Biochemist: How does a nanobody grip a site where helices and a strand mix greasy side chains with charges and exposed backbone? Our target is a Fis family transcriptional regulator from Pseudomonas.

Target sequence: MPPGKRELARIERRLMTTLTEACETAKGEIEGFTWLTHAADLNALAETLNVIWVFETQADRKRALVNAKARIFELTALALNEANIDLIPSNLNVRFDSEEECQRTHGGDWNTRLTQSRVSKGG

Starting nanobody: QVQLQESGGGLVQAGGSLRLSCAASGRTFSSLTMGWYRQAPGKEREFVATISPSGFTKYADSVKGRFTISRDNAKNTVYLQMNSLKPEDTAVYYCAASTLTGGTFPGGLEGFYVYWGQGTQVTVSS

Co-folded model of the target and the binder:
Amino acid sequence: MPPGKRELARIERRLMTTLTEACETAKGEIEGFTWLTHAADLNALAETLNVIWVFETQADRKRALVNAKARIFELTALALNEANIDLIPSNLNVRFDSEEECQRTHGGDWNTRLTQSRVSKGG
Amino acid sequence: QVQLQESGGGLVQAGGSLRLSCAASGRTFSSLTMGWYRQAPGKEREFVATISPSGFTKYADSVKGRFTISRDNAKNTVYLQMNSLKPEDTAVYYCAASTLTGGTFPGGLEGFYVYWGQGTQVTVSS
Repeated sequence: MPPGKRELARIERRLMTTLTEACETAKGEIEGFTWLTHAADLNALAETLNVIWVFETQADRKRALVNAKARIFELTALALNEANIDLIPSNLNVRFDSEEECQRTHGGDWNTRLTQSRVSKGG
Repeated sequence: QVQLQESGGGLVQAGGSLRLSCAASGRTFSSLTMGWYRQAPGKEREFVATISPSGFTKYADSVKGRFTISRDNAKNTVYLQMNSLKPEDTAVYYCAASTLTGGTFPGGLEGFYVYWGQGTQVTVSS
């Protein structure tokens, strides 16, 4: 039975808490990491959830992909589990991005950059 | 388009309280993530508090337990109740809004919030 709107909001509020905890942990462990956010269609949360990890520079991002990828996936999975989000391992979408790339392509406008990544390639 | 107007700033003695208000117009207020930022002279703008459309709240460590963010969707207004004020809380306080609902505790993120008010001065004397 799919959850109603109030339950989905509760799940998302919990997820925001657990991802904030993951973010604070990662700021202490991973060089160049600055913040993270999520995007999802709440009506299909497990299928559409993306967690975007943002680094200061492209060099920081590339280094993390080599040296910290497993840890980042671990922290992300723990946060989702703590929020009681049913994980299908093949559906865990973790993206790596940077302030440097957002500045280059969108003038630092994360609202536009993150909205475009949610709207699919067709448009 | 969203326009934001802060009010409620002023001069207050240390230990006192103020309540800031931010009236929003334009887009549907209930779908916006609202936040408060502040900027002291010579410093970068810093995060104070945020409240999501679903009611999730987050605070900077420096204000936890002293400040409370709330929203009244019927009045299209977000509030910042500031208690136990300290001289280091002196700053211009900015109301901000985003159409993004996801978000963690970001540092220095002007690009996440795309609508900003003009700011209201809060001065805390010792």

Structural biologist: Every verdict on binding here comes from a computed interface, so neither structures nor outcomes are measured. Numbering runs sequentially along each chain, not by an antibody scheme. Mutations are always in the binder, and each variant is compared with the working design, the best so far.

Biochemist: Does combining S52R, G103V, L109P and G111P help or harm binding?

Structural biologist: It is predicted to harm it. In CDR3, G103 and G111 make backbone hydrogen bonds to target T37 and W110, and L109 rests on target W35. The variant has no reliable pose. Proline lacks an amide hydrogen and valine restricts the backbone, so loop distortion is plausible.

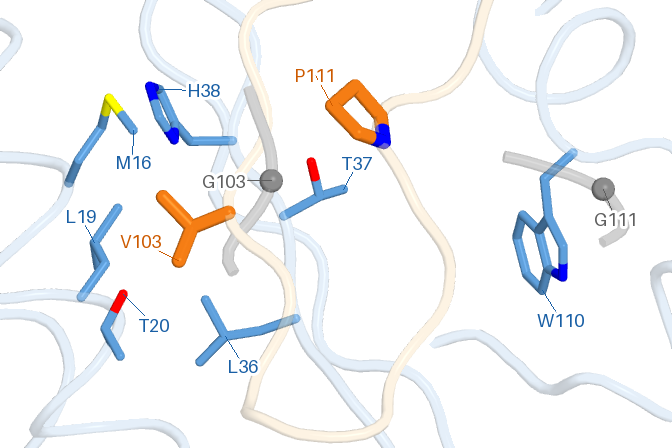
G103V and G111P near target T37 and W110, with old side chains gray, new ones orange and target residues blue. The close-ups each come from a single predicted structure, whose polar contacts are dashed; the text follows the consensus of the predictions, so the two can differ.

Biochemist: How would the binder fare with S98I and F112L?

Structural biologist: Worse, by prediction. Isoleucine removes the hydroxyl from S98, which hydrogen-bonds to target N111, while F112 only grazes target W110 and N111. With no dependable model of the variant, I cannot apportion blame.

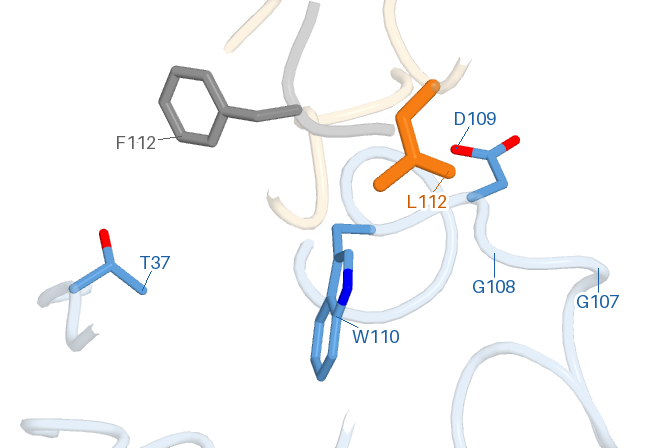
F112L laid onto the earlier pose, near target T37 and W110.

Biochemist: What do S54M, F56M, T101R and F112M do to recognition?

Structural biologist: Predicted recognition suffers. In CDR2, S54 sits against target A9 and R13, and F56 covers target M16 and T17. Flexible methionines may fit that helix less well, but the new arrangement is uncertain and CDR3 changes too.

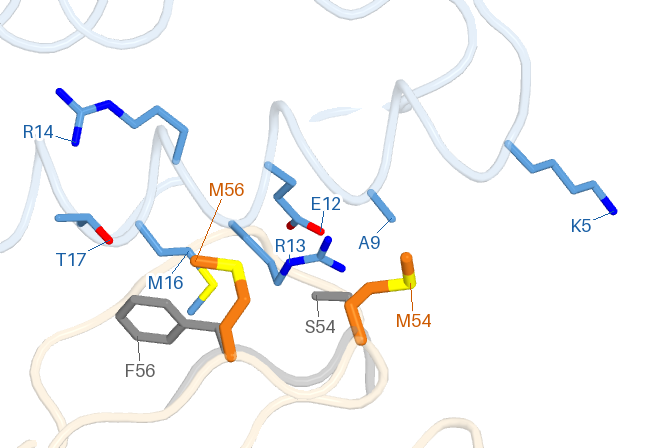
S54M and F56M on the earlier pose, beside target A9, R13, M16 and T17.

Biochemist: Should we expect an improvement from G111D alone?

Structural biologist: No, expect a decline. Binder G111 bonds backbone to backbone with target W110, and no convincing complex emerges with aspartate. The loop may need glycine's flexibility here, or dislike a negative charge near target D109.

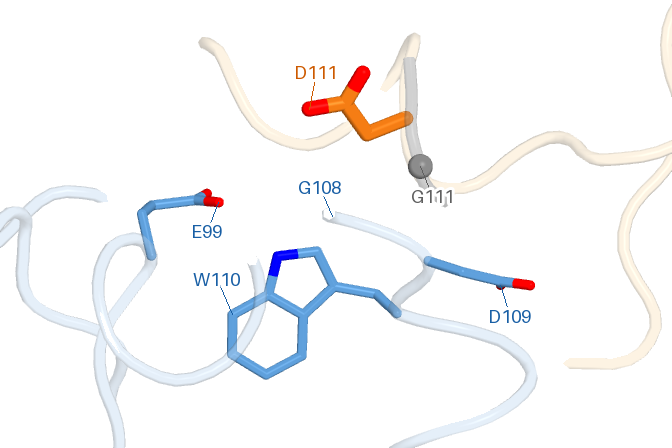
G111D near target D109 and W110.

Biochemist: Is G102S a help or a harm?

Structural biologist: Neither, really, in the prediction. This CDR3 position skims the target around H38 with either residue. Binder L109 gains contact with target W110 without evident benefit, so glycine stays.

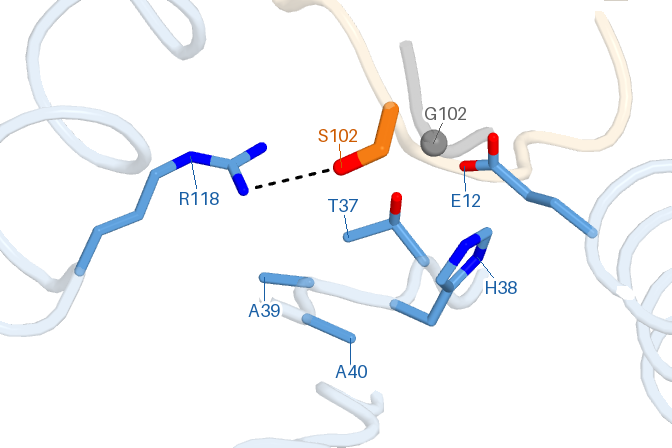
G102S beside target E12, H38, A39 and A40.

Biochemist: How would G55S, S98R, L109N and G111V compare with the working design?

Structural biologist: They are predicted to do worse. The last three alter residues that engage target N111, W35 and W110, respectively. Replacing G111 may again be costly, though there is no trustworthy pose to show it.

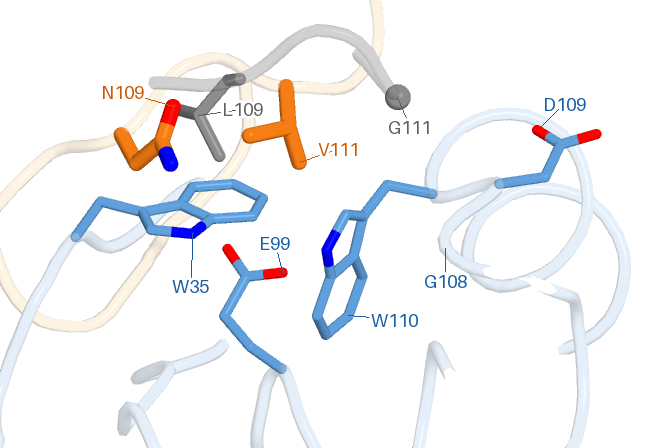
G111V and L109N overlaid on the earlier pose, near target W35 and W110.

Biochemist: How does recognition respond to G55D, L100T, T101N and F112V?

Structural biologist: It weakens in the prediction. Of these, only L100 makes substantial contact, against target N111 and L114. Shorter, more polar threonine could give up that packing, but the variant cannot be placed with confidence.

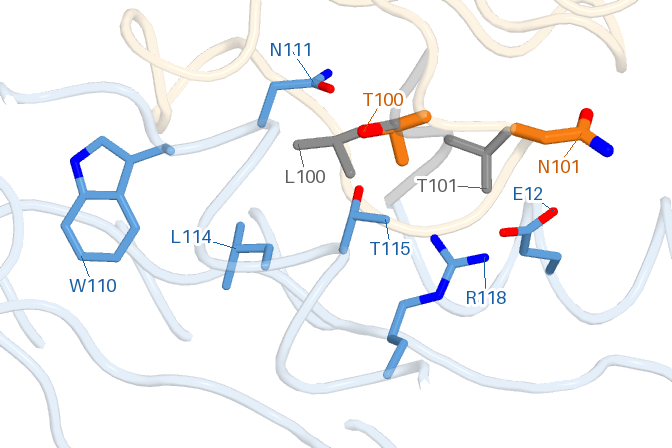
T101N and L100T on the earlier pose, near target E12, N111 and L114.

Biochemist: Would F56S with F105W improve things?

Structural biologist: No, a decline is expected. Serine removes the ring lying over target M16 and T17, while tryptophan enlarges a CDR3 residue that just brushes target K27. Either could matter, and the new contacts are unresolved.

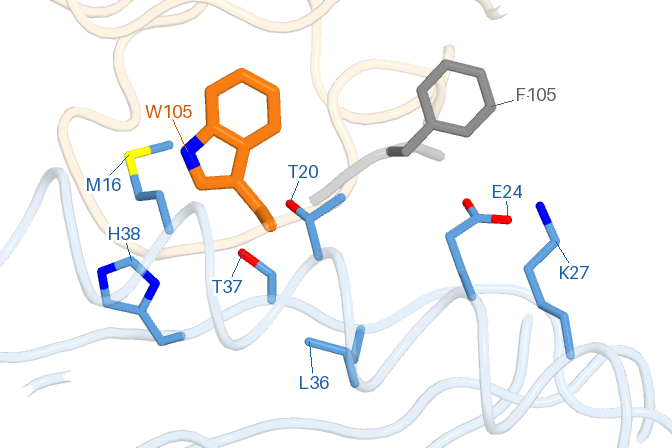
F105W laid onto the earlier pose, near target T20, E24 and K27.

Biochemist: Does F112L by itself help or harm?

Structural biologist: It harms predicted binding, leaving no credible pose. The faint contacts of F112 with target W110 and N111 do not explain that. Perhaps the ring supports this particular CDR3 conformation.

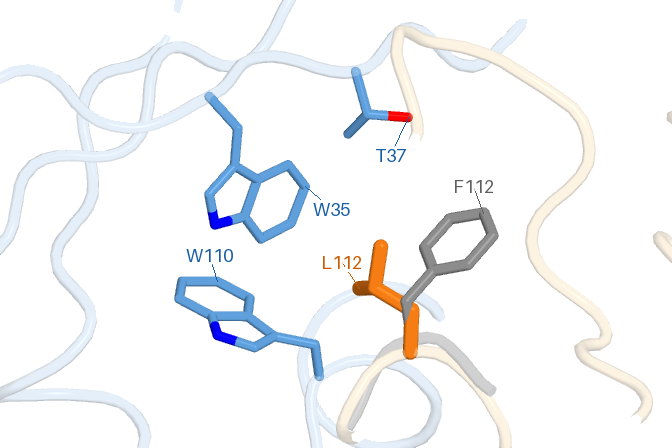
F112L near target W35, T37 and W110.

Biochemist: Were the binder to carry S54Y, G55Q, T104W and F105R, how would it fare?

Structural biologist: The computed outcome is worse. Binder T104 nestles among target L19, T20, C23 and L36, hydrogen-bonding to the L36 backbone. Tryptophan may be too large there, although without a settled pose the other mutations remain suspects.

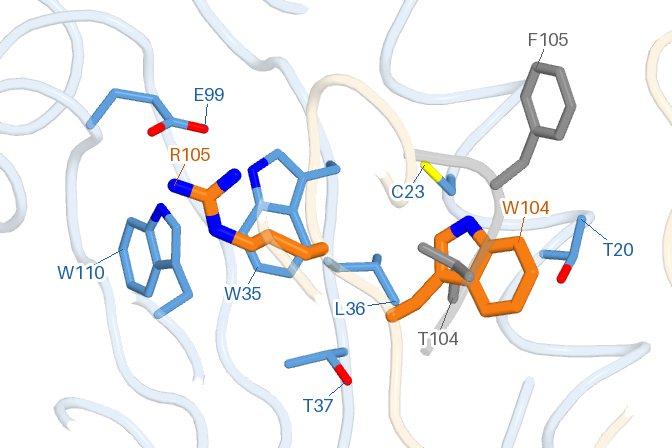
T104W and F105R on the earlier pose, near target T20, C23, W35 and L36.

Biochemist: What is the effect of S98N, T99H, F105H and L109Y on recognition?

Structural biologist: It is predicted to suffer. Binder S98 and T99 both hydrogen-bond to target N111. Their replacements can form such bonds too, but with different reach, and tyrosine adds bulk beside target W35. The modelled complex is too uncertain to separate these effects.

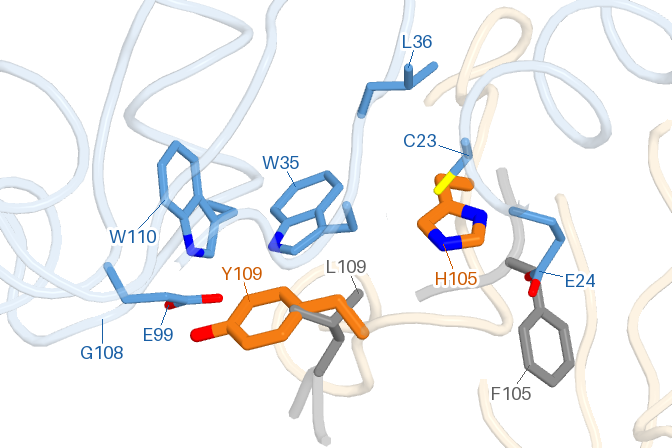
L109Y and F105H overlaid on the earlier pose, near target C23, W35 and W110.

Biochemist: If we introduce K58Y, should the binder improve?

Structural biologist: Yes, a large improvement is expected. In CDR2, lysine hardly reaches target T20, whereas tyrosine lies against it and hydrogen-bonds to target E24. Binder P106 also gains contact with target C23. A rigid ring tipped with a hydroxyl seems to suit this helix better than a flexible cation. K58Y joins the working design.

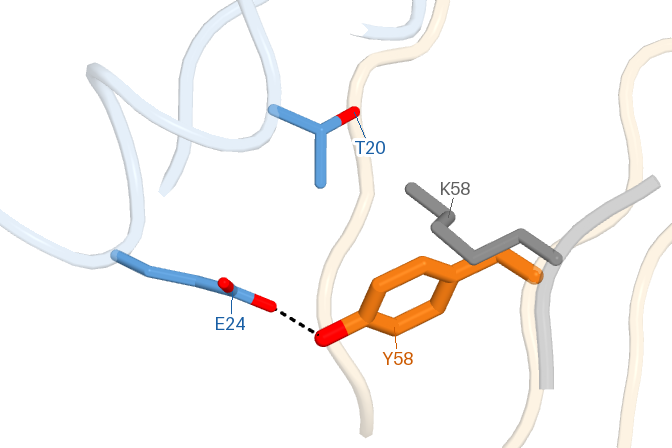
K58Y beside target T20 and E24.

Biochemist: Do T104V and L109Q help or harm?

Structural biologist: They help, according to the prediction. Valine gives up threonine's side-chain hydrogen bond to target L36 but keeps the backbone pairing, and adds target C23 to its contacts with L19, T20 and L36. That largely nonpolar patch may prefer a methyl to a hydroxyl. Glutamine rests on target W35, as leucine does. Neither mutation is isolated, and both carry forward.

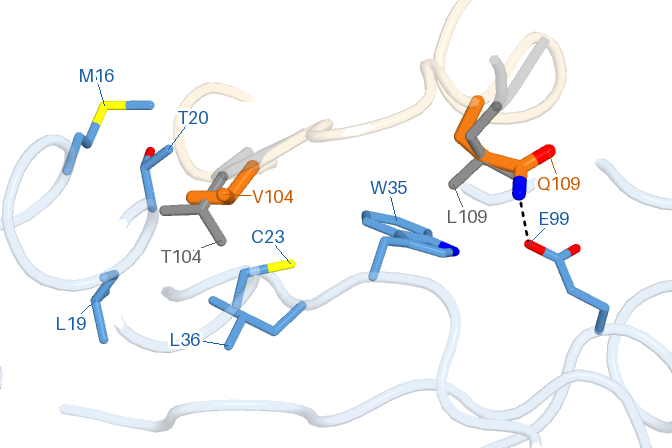
T104V and L109Q with target L19, T20, C23, W35 and L36.

Biochemist: How would V104T with V114D fare against that design?

Structural biologist: Worse, the prediction says. The restored threonine leaves its patch and the pairing with target L36, touching target W35 instead. Binder D114 still meets target N111 but brings a negative charge near target D109. Repulsion may contribute, so this is no clean test of threonine.

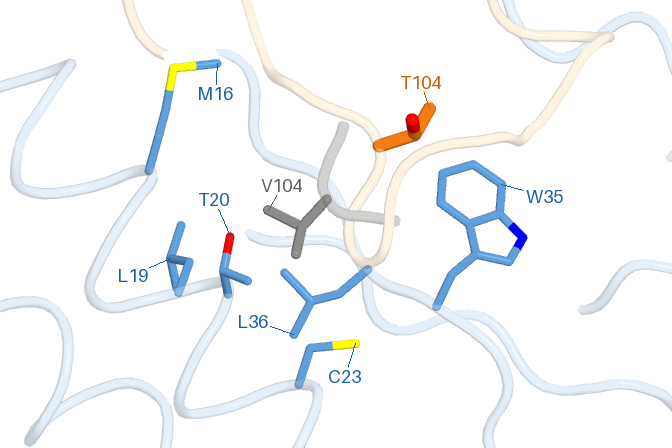
V104T near target L19, C23, W35 and L36.

Biochemist: How do T101Y and V104L affect recognition?

Structural biologist: Modelled recognition declines. Tyrosine reaches target A40, but leucine moves onto target M16 and loses the backbone pairing with L36. Binder G102 also loses a hydrogen bond to target H38. The larger side chains may pull the loop out of register with the strand.

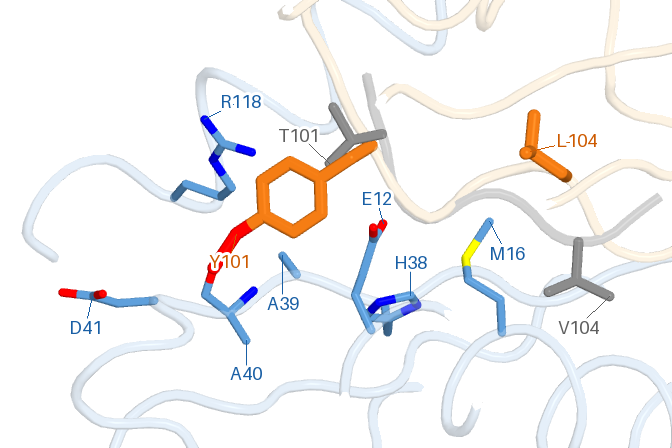
V104L and T101Y near target M16, H38 and A40.

Biochemist: Should we expect a gain from Y58L and G107E?

Structural biologist: No, expect a loss. Leucine scarcely contacts target T20 and cannot hydrogen-bond to E24, consistent with tyrosine's value there. The glutamate finds no steady partner, and binder G102 loses backbone bonds to target T37 and H38, so both mutations may contribute.

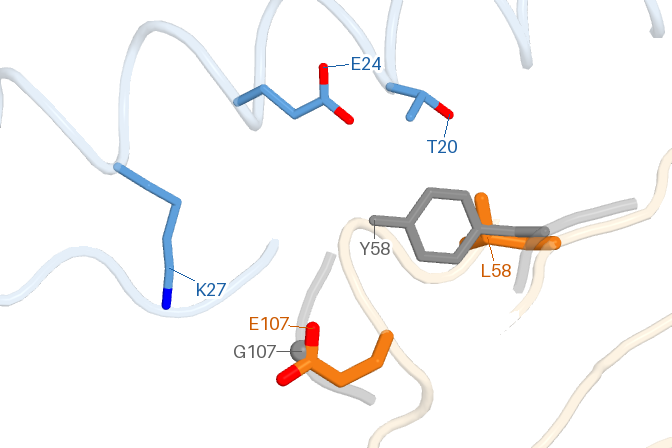
Y58L and G107E with target T20, E24 and K27.

Biochemist: Does the set V104I, F105Y, G107P and F112L help or harm?

Structural biologist: It is predicted to help, and the pose shifts. Residue 105 leaves target W35 and, as tyrosine, takes over the patch held by binder V104, extending to target M16, T37 and H38. It pairs with the target L36 backbone and hydrogen-bonds to H38, while binder I104 retains little contact. Binder P107 meets target T20, and L112 lies against target W35 and W110, although binder S98 and T99 lose their bonds to target N111.

F112L is unfavorable alone in the starting design, so its effect may depend on context, or its companions may outweigh it. All four carry forward.

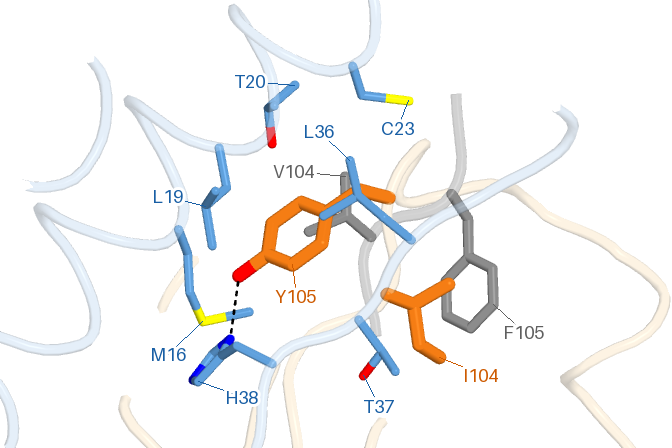
F105Y and V104I with target M16, L19, T20, C23, L36 and H38.

Biochemist: How would the binder fare with S54R and P106W?

Structural biologist: Far worse, by prediction, with no reliable pose. S54 makes a backbone hydrogen bond to target R13, where arginine could bring crowding and repulsion. P106 fits against target C23 and W35, and tryptophan would add bulk while releasing proline's backbone constraint. Either could be responsible.

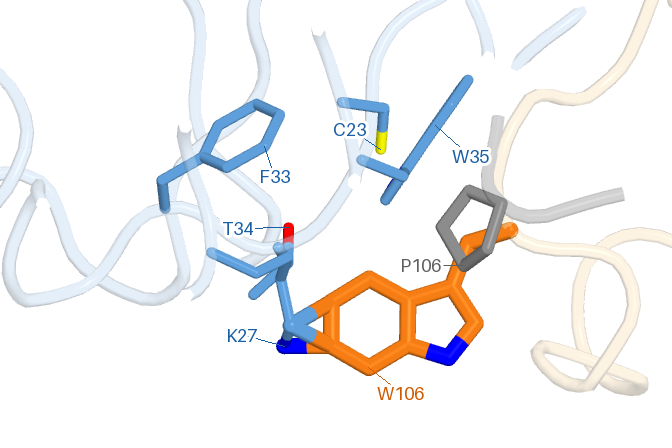
P106W near target C23, K27 and W35.

Biochemist: Which design ranks highest overall?

Structural biologist: The one carrying K58Y, T104I, F105Y, G107P, L109Q and F112L relative to the start. It is predicted to bind far better than the starting nanobody, with a confidently modelled interface.

Final sequence: QVQLQESGGGLVQAGGSLRLSCAASGRTFSSLTMGWYRQAPGKEREFVATISPSGFTYYADSVKGRFTISRDNAKNTVYLQMNSLKPEDTAVYYCAASTLTGGIYPPGQEGLYVYWGQGTQVTVSS

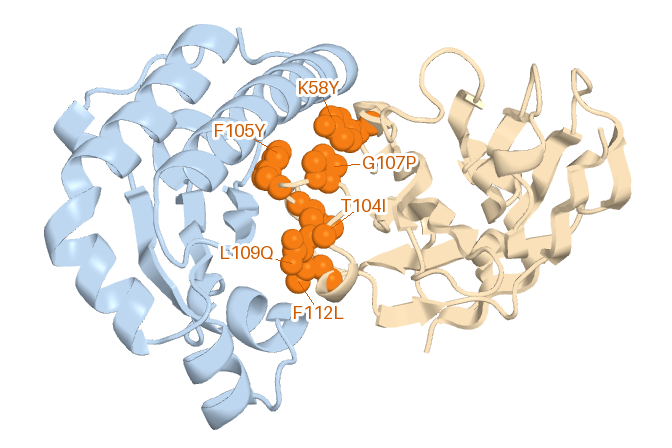
The final complex, with the target pale blue, the binder pale orange and side chains differing from the start as orange spheres.

Biochemist: So what does this target want from a binder?

Structural biologist: The predictions favor nonpolar packing combined with well-placed hydrogen bonds. The clearest case is tyrosine at binder position 58, against target T20 and E24. Along the same helix, the favored design keeps a small S54 by target R13 and an aromatic F56 over target M16 and T17.

In CDR3, they favor filling the target patch around L19, T20 and C23 while pairing with the L36 backbone, using binder V104 or, in the shifted pose, Y105. Binder P106, Q109 and L112 then cover target W35, and binder L100 meets target W110 and L114, though most evidence here comes from combined mutations.

They also favor keeping binder G111. More tentatively, they argue against bulky residues at binder position 54, tryptophan at 104 or 106, and an acidic side chain close to target D109.